Binder design against a mycobacterial YbaB/EbfC protein

Our target is a YbaB/EbfC family DNA-binding protein from Mycobacteriaceae.

Target sequence: MSDHTSKFGAAWNDDDCEVDNGVVPQYSDSDEVIDGEVETLLVTVSNPADTVSATALLNGRIMTVDLARAVTSWSEAHLAEEIVVIATLARKQALAAQHSFTAAFMQQLGHDPAATRGLLERELGLPSPSDVLAEKAHIFATRYQDDH

Starting minibinder, our first parent sequence: PVVLEESEDGYRITLGEESPEEQAEAMIEEAEKAKSPRAFIALIAVAIALGLLESPKRRERIEKLYKRKLQ

Computed backbone of the complex, before any changes:
């Protein structure tokens, strides 16, 4: 259990223990959606009912929105609100993945991790991966608590 | 370019890598071509969600289209 603490820059592992394998690795290790030979990496977020899905490029732009047939019975306002929630999370998660990749690259170049994180968040607008994971978990818990 | 694909499974809206302003114009053009009220609503909901209709001119165009499509 505690024996893999040193691998992920041990100083940070305990603050993001839930995010380390479920979020970031799926960009690289899945290999079906994220491919190192493709110049574009993608992040997809879906609501629990899988009626709304949004896929974003790592620059945060939405590439696709998929809507299940069931949304045709929703009000316009309900559909728009759900799309906003899911698309915003897809954008933030994609930007957080960009944050992780850039931070890892900068660390390999010898840059200070704390200074790098500050630059990415303040100057480039790349949200931290832990903050985005927490926001997603909060939104899902408050918005969809009966869908589990 | 913005593409709407309607199928038995639902809708897929695909956005190109153009600038936000080019995407907004393409979104409105695709909405003008929508063949069903539900396809139009899906496109407009996506455009609203992505902030592509923050321009007053685009909002006016969409409101006119909305009246035509959903009356």
């Amino acid at each position: 259990m505690s024996d893999h603490t040193s691998k992920f820059g041990a100083a940070w592992n305990d603050d993001d223990c839930e995010v380390d394998n479920g979020v970031v690795p799926q960009y690289s290790d899945s290999d079906e959606v994220i491919d190192g030979e493709v110049e574009t990496l993608l992040v997809t977020v879906s609501n629990p009912a899988d009626t709304v899905s949004a896929t974003a490029l790592l620059n945060g732009r939405i590439m696709t929105v998929d809507l299940a047939r069931a949304v045709t019975s929703w009000s316009e306002a309900h559909l728009a609100e759900e799309i906003v929630v899911i698309a915003t999370l897809a954008r933030k998660q994609a930007l957080a993945a960009q944050h992780s990749f850039t931070a890892a690259f900068m660390q390999q170049l010898g840059h200070d991790p704390a200074a790098t994180r500050g630059l990415l968040e303040r100057e480039l607008g790349l949200p931290s991966p832990s903050d985005v994971l927490a926001e997603k978990a909060h939104i899902f818990a408050t918005r969809y608590q009966d869908d589990h | 370019p913005v593409v709407l694909e309607e199928s038995e499974d639902g809708y897929r809206i695909t956005l190109g890598e153009e600038s936000p302003e080019e995407q907004a114009e393409a979104m409105i053009e695709e909405a003008e071509k929508a063949k069903s009220p539900r396809a139009f609503i899906a496109l407009i909901a996506v455009a609203i969600a992505l902030g592509l209709l923050e321009s007053p001119k685009r909002r006016e165009r969409i409101e006119k289209l909305y009246k035509r499509k959903l009356q």

Every structure and outcome here is a computational prediction, and none comes from an assay.

Variant 1. We begin with Ser7→Glu, Gly10→Gln and Tyr11→Ile in the binder. Loop residue Ser7 makes a backbone hydrogen bond to target Arg69, and Gly10 brushes the same region. Tyr11, in the second strand, pairs backbones with target Leu67 and rests against it and Thr72. What happens to predicted binding is that it goes down. No reliable pose emerges. Losing the aromatic ring or the flexible glycine could be responsible, and we keep the parent.

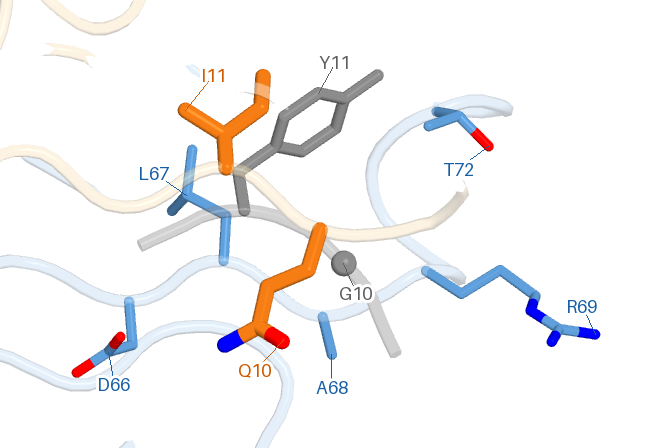
Tyr11→Ile and Gly10→Gln near target Leu67, Arg69 and Thr72, with old side chains gray, new ones orange and target residues blue. These views use one predicted model apiece and draw its polar contacts as dashes; the text goes by what most predictions agree on, which may be fewer bonds.

Variant 2. Asp9→Ser changes a loop residue whose backbone bonds to that of target Arg69. Scoring it suggests essentially unchanged binding. Serine makes the same bond, so the acidic side chain appears dispensable. With no gain, Asp9 stays.

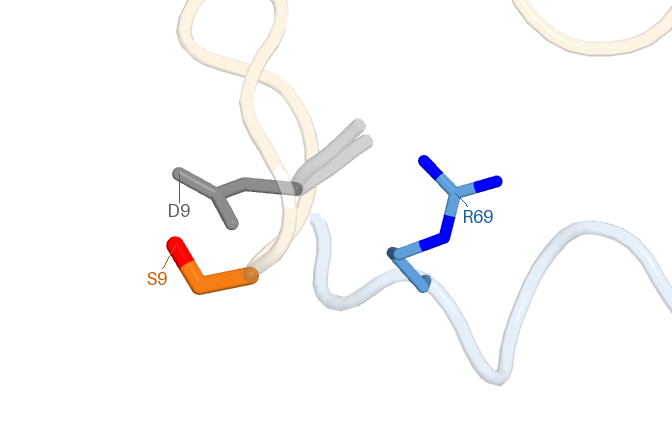
Asp9→Ser beside target Arg69.

Variant 3. Now take Asp9→Ile, Ile13→Asp and Gly16→Lys. Asp9 holds target Arg69 through its backbone, strand residue Ile13 pairs with target Val65, and Gly16, in the following loop, makes a backbone bond to target Arg61. This variant is predicted to bind much worse. Its placement is uncertain. Aspartate favors strands poorly and puts charge beside a hydrophobic valine, which may explain part of the loss.

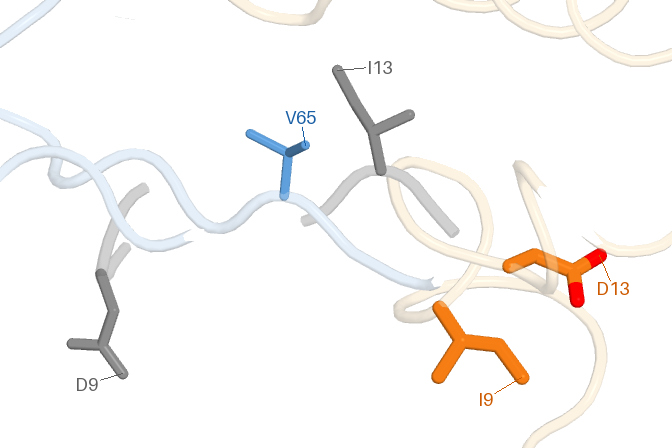
Asp9→Ile and Ile13→Asp, laid onto the parent's pose, with target Val65.

Variant 4. Here we have Arg12→Tyr, Ile13→Ala and Glu18→Arg. Arg12 forms a salt bridge with target Asp66, Ile13 pairs with target Val65, and Glu18 makes a backbone bond to target Arg61. What happens to modelled binding is that it falls sharply. No dependable complex appears. Plausibly, tyrosine forfeits the charge pair, alanine weakens the strand, or the new arginine repels the target's.

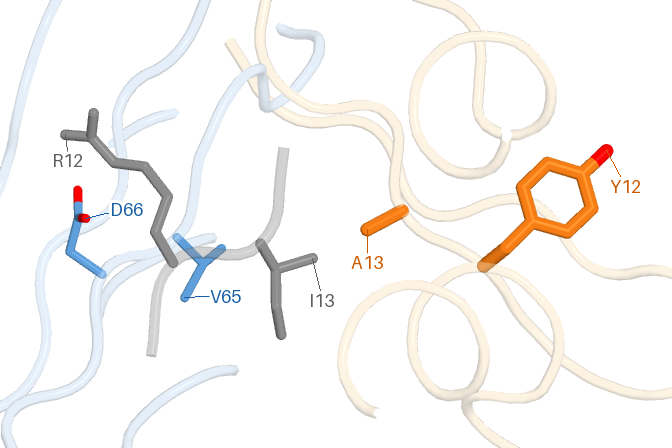
Ile13→Ala and Arg12→Tyr, laid onto the parent's pose, with target Val65 and Asp66.

Variant 5. Consider Glu8→Tyr, Tyr11→Ile and Arg12→Trp. Loop residue Glu8 only grazes target Arg69, Tyr11 covers target Leu67 and Thr72, and Arg12 pairs with target Asp66. Scoring these suggests much poorer binding. The model cannot place the binder with confidence. Two acid or base groups near opposite target charges disappear along with the ring at 11, so several causes are possible.

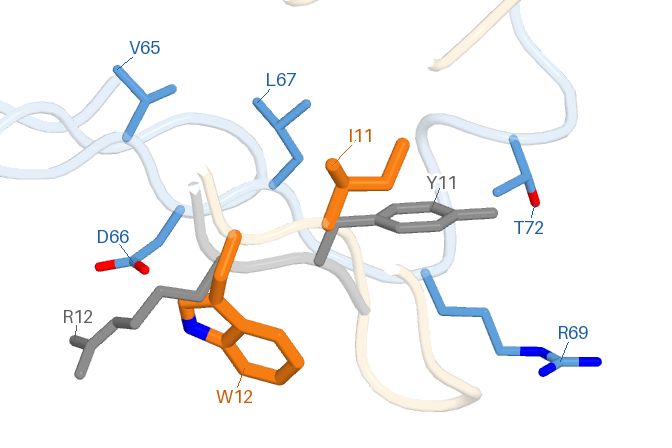
Tyr11→Ile and Arg12→Trp near target Asp66, Leu67 and Thr72.

Variant 6. Glu18→Tyr, Ile41→Leu and Leu50→Val bring in the binder's second helix. There, Ile41 lies against target Glu76 and Leu50 against target Ile62, while Glu18 bonds to target Arg61. The variant is expected to bind worse. We get no trustworthy pose to inspect. Valine is shorter and less suited to helices than leucine, so it may lose its reach to the target.

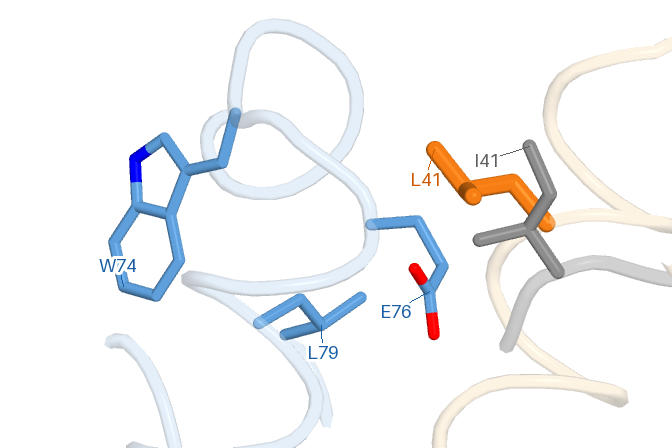
Ile41→Leu near target Trp74, Glu76 and Leu79.

Variant 7. Next come Leu15→His, Glu17→Ala and Gln23→Ile. Strand residue Leu15 pairs backbones with target Met63 and touches target Ile62. Glu17 makes a backbone bond to target Arg61, which Gln23 in the first helix scarcely reaches. Predicted binding goes down steeply. The docking is unresolved, but polar histidine seems a poor match for that greasy patch. The parent remains unchanged.

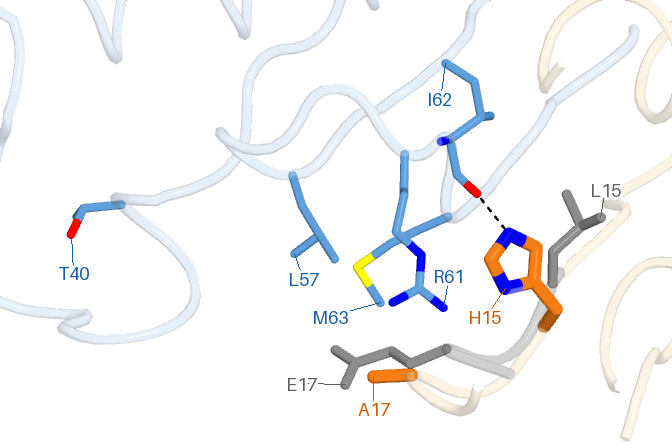
Leu15→His and Glu17→Ala near target Arg61, Ile62 and Met63.

Variant 8. We turn to Ala45→Ser, Val46→Ala and Tyr66→His. In the second helix, Ala45 sits against target Leu79 and Ala80, and Val46 against target Val65 and Ile83. Tyr66, in the third helix, skims target Glu76. Scoring suggests poorer binding. The binder adopts a different pose, with Ser45 hydrogen bonding to target Gln98 and Thr102, Ala46 hardly engaged, and His66 meeting target Leu109 and His111. A smaller, more polar helix face probably holds the original site less well.

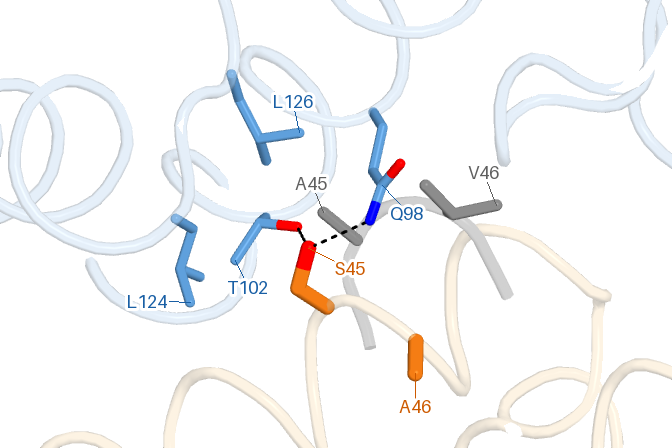
Ala45→Ser and Val46→Ala, with the old binder laid onto the new pose, near target Gln98 and Thr102.

Variant 9. This one combines Ile13→Trp, Glu17→Gln and Ala42→Leu. Ile13 and Glu17 make backbone bonds to target Val65 and Arg61, respectively, and helical Ala42 lightly touches target Leu67 and Leu79. The variant is predicted to bind far worse. No convincing arrangement is found. Extra bulk at 13 or 42 may crowd the interface.

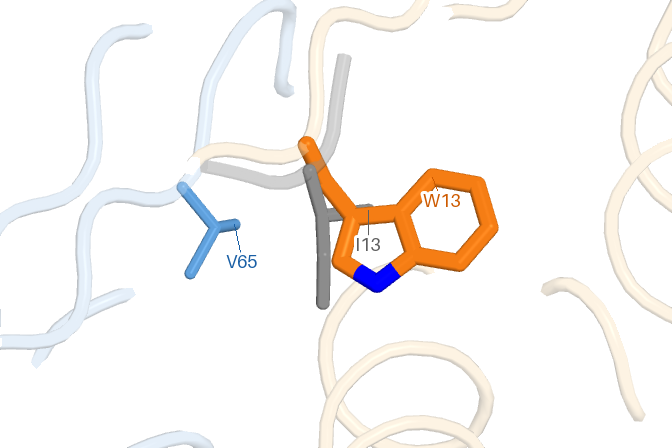
Ile13→Trp beside target Val65.

Variant 10. Now we try Tyr11→Trp, Thr14→His and Glu18→Ala. Tyr11 rests on target Leu67 and Thr72, strand residue Thr14 on target Thr64, and Glu18 bonds to target Arg61. What happens to computed binding is that it goes down. Trp11 keeps the strand pairing but trades side-chain contact with target Leu67 for Val71. His14 and Ala18 preserve the old contacts, and binder Leu15 gains packing on target Met63, but Gly16 releases target Arg61. The larger ring may fit less well.

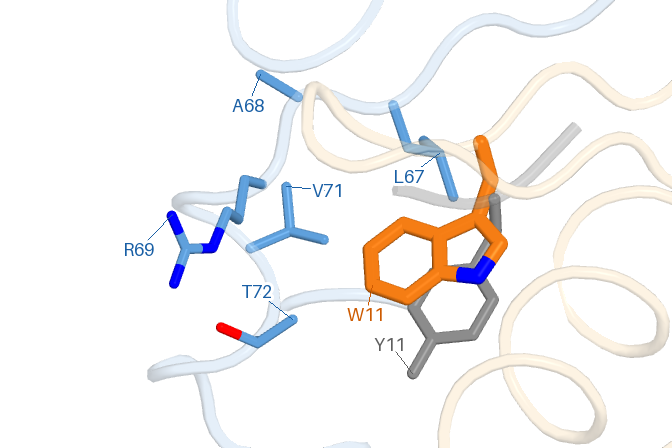
Tyr11→Trp among target Leu67, Val71 and Thr72.

Variant 11. The substitutions are Ile13→Val, Ala34→Met and Ile41→Arg. Ile13 pairs with target Val65, loop residue Ala34 has no lasting target contact, and Ile41 lies against target Glu76. Scoring them suggests much better binding. Val13 keeps the pairing, Met34 makes no steady contact, and Arg41 adds a salt bridge to target Glu76, although binder Arg38 loses its bond to the target's Thr72 backbone. Matching an acid with a base is an attractive explanation, but no substitution is isolated. All three enter the parent sequence.

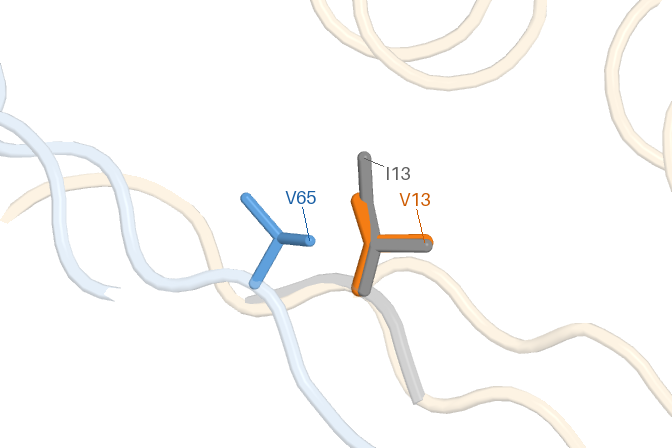
Ile13→Val beside target Val65.

Variant 12. Glu6→Gln alters a first-strand residue that forms a salt bridge with target Arg69. This variant is predicted to bind worse than the new parent. Gln6 has no persistent target contact. Since glutamine is similar in size but neutral, we can reasonably infer that the charge matters. Glu6 stays.

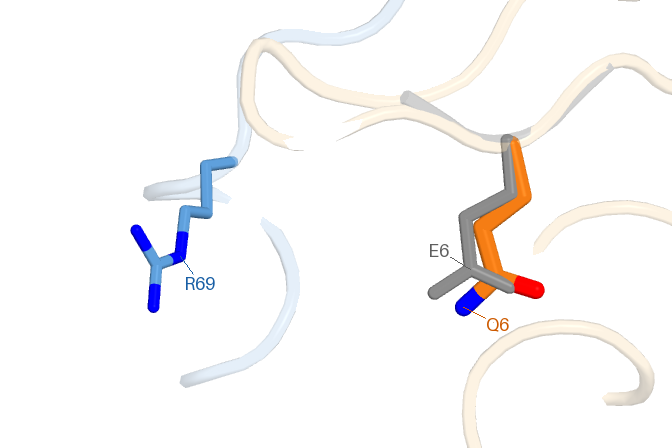
Glu6→Gln near target Arg69.

Variant 13. Glu63→Arg reverses a charge in the binder's third helix, at a position with no steady target contact. What happens to predicted binding is that it goes up. Arg63 makes no steady contact either, and binder Leu15 loses its packing on target Ile62, so the contacts do not explain the gain. Longer-range attraction to this acidic target is one possibility. Arg63 joins the parent sequence.

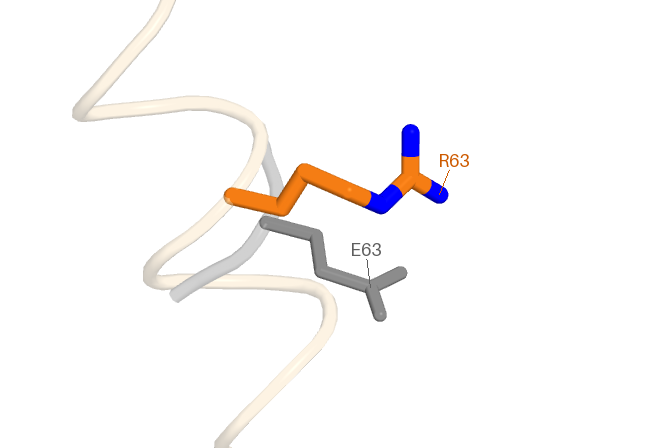
Glu63→Arg, with no target residue close enough to draw.

Variant 14. Take Tyr11→Leu, Ala45→Gln and Ile48→Phe. Tyr11 covers target Leu67 and Thr72, Ala45 meets target Leu79 and Ala80, and its helical neighbor Ile48 touches target Ala80. Scoring suggests far poorer binding. Leu11 retains only the backbone pairing, Gln45 lies against target Glu76 and Leu79, and Phe48 stays on target Ala80. Binder Val46 reaches target Leu67, but Glu6 and Ser7 both let go of target Arg69. Losing the ring and enlarging the helix face may unseat that end of the binder. We keep the parent.

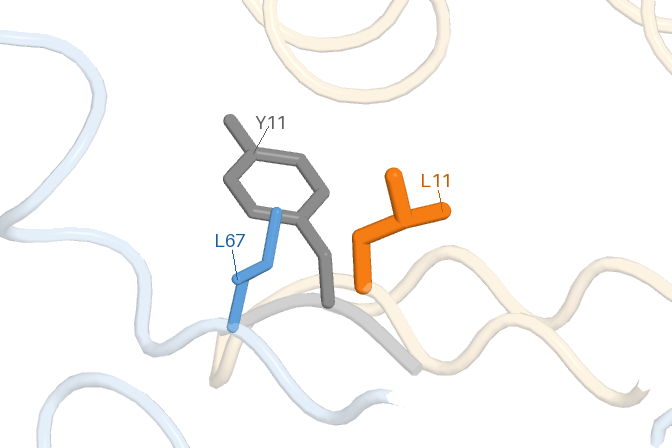
Tyr11→Leu beside target Leu67, with the old binder laid onto the new pose.

Variant 15. Here are Leu15→Met, Leu50→Ile and Tyr66→Trp. Leu15 pairs with target Met63, Leu50 touches target Ile62, and in the current parent Tyr66 packs against and hydrogen bonds to target Glu76. The variant is expected to bind much worse. Met15 adds packing on target Met63, Ile50 keeps its contact, and binder Leu52 and Leu53 reach target Val84 and Thr88. Trp66, however, disengages. The added packing may not make up for the lost tyrosine contact, and the parent stands.

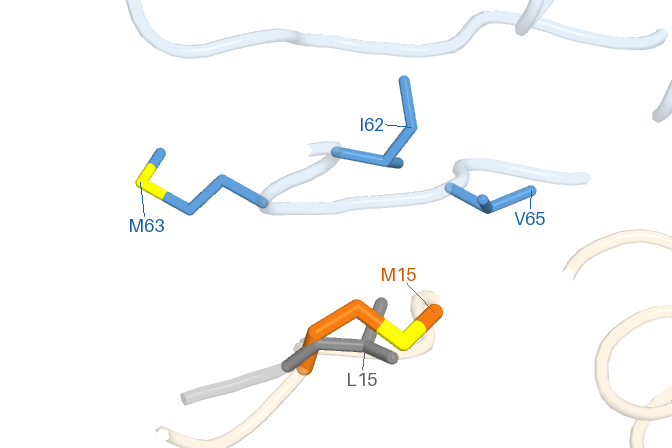
Leu15→Met near target Ile62, Met63 and Val65.

Variant 16. Val13→Ile and Arg41→Ile restore starting residues, alongside Tyr66→Phe. Val13 pairs with target Val65. Arg41 and Tyr66 both hold target Glu76, and Arg41 also bonds to the target's Trp74 backbone. Predicted binding drops sharply. Both isoleucines settle against target Leu67, and Phe66 has no stable contact. Binder Thr14 and Leu15 gain packing, while Glu18 and Ile48 lose their contacts. Removing the charge and the hydroxyl that served target Glu76 is the likeliest cause, so we retain the parent.

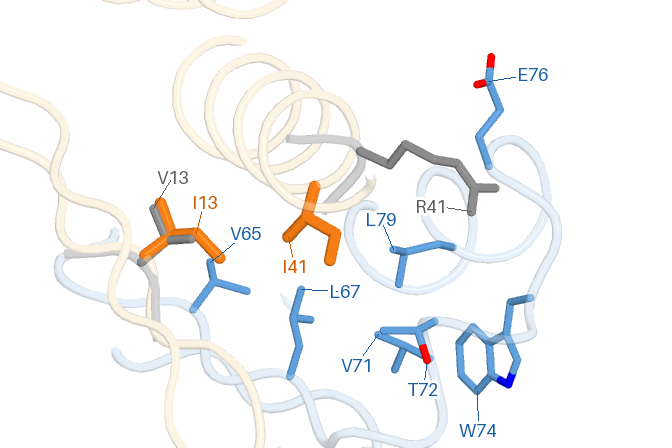
Val13→Ile and Arg41→Ile near target Val65, Leu67, Trp74 and Glu76.

The best design is variant 13, carrying Ile13→Val, Ala34→Met, Ile41→Arg and Glu63→Arg. Its interface is confidently modelled, and it is predicted to bind far better than the start.

Final sequence: PVVLEESEDGYRVTLGEESPEEQAEAMIEEAEKMKSPRAFRALIAVAIALGLLESPKRRERIRKLYKRKLQ

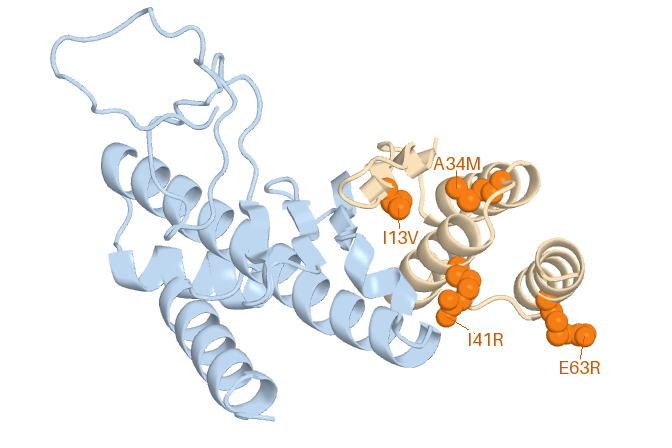
The final complex, with the target pale blue, the binder pale orange and side chains that differ from the start as orange spheres.

So what does this target want? The predictions favor a binder strand that pairs with target Met63, Val65 and Leu67, with tyrosine at binder position 11, a modest branched hydrophobic residue at 13 and leucine at 15. Flanking loops hold target Arg69 and Arg61 through backbone bonds. Beside the strand, they favor a compact, nonpolar helix face, with binder Ala45, Val46, Ile48, Ala49 and Leu50 covering target Ile62, Val65, Leu79, Ala80, Ile83 and Val84.

Around that core, they favor complementary polar groups: binder Glu6 for target Arg69, Arg12 for target Asp66, and Arg41 and Tyr66 for target Glu76. Arginine is also preferred to glutamate at binder position 63. They disfavor removing those polar partners, putting charge or great bulk at 13, and making the helix face more polar. Only positions 6, 9 and 63 are tested alone, so the other preferences remain inferences from combined substitutions and modelled contacts.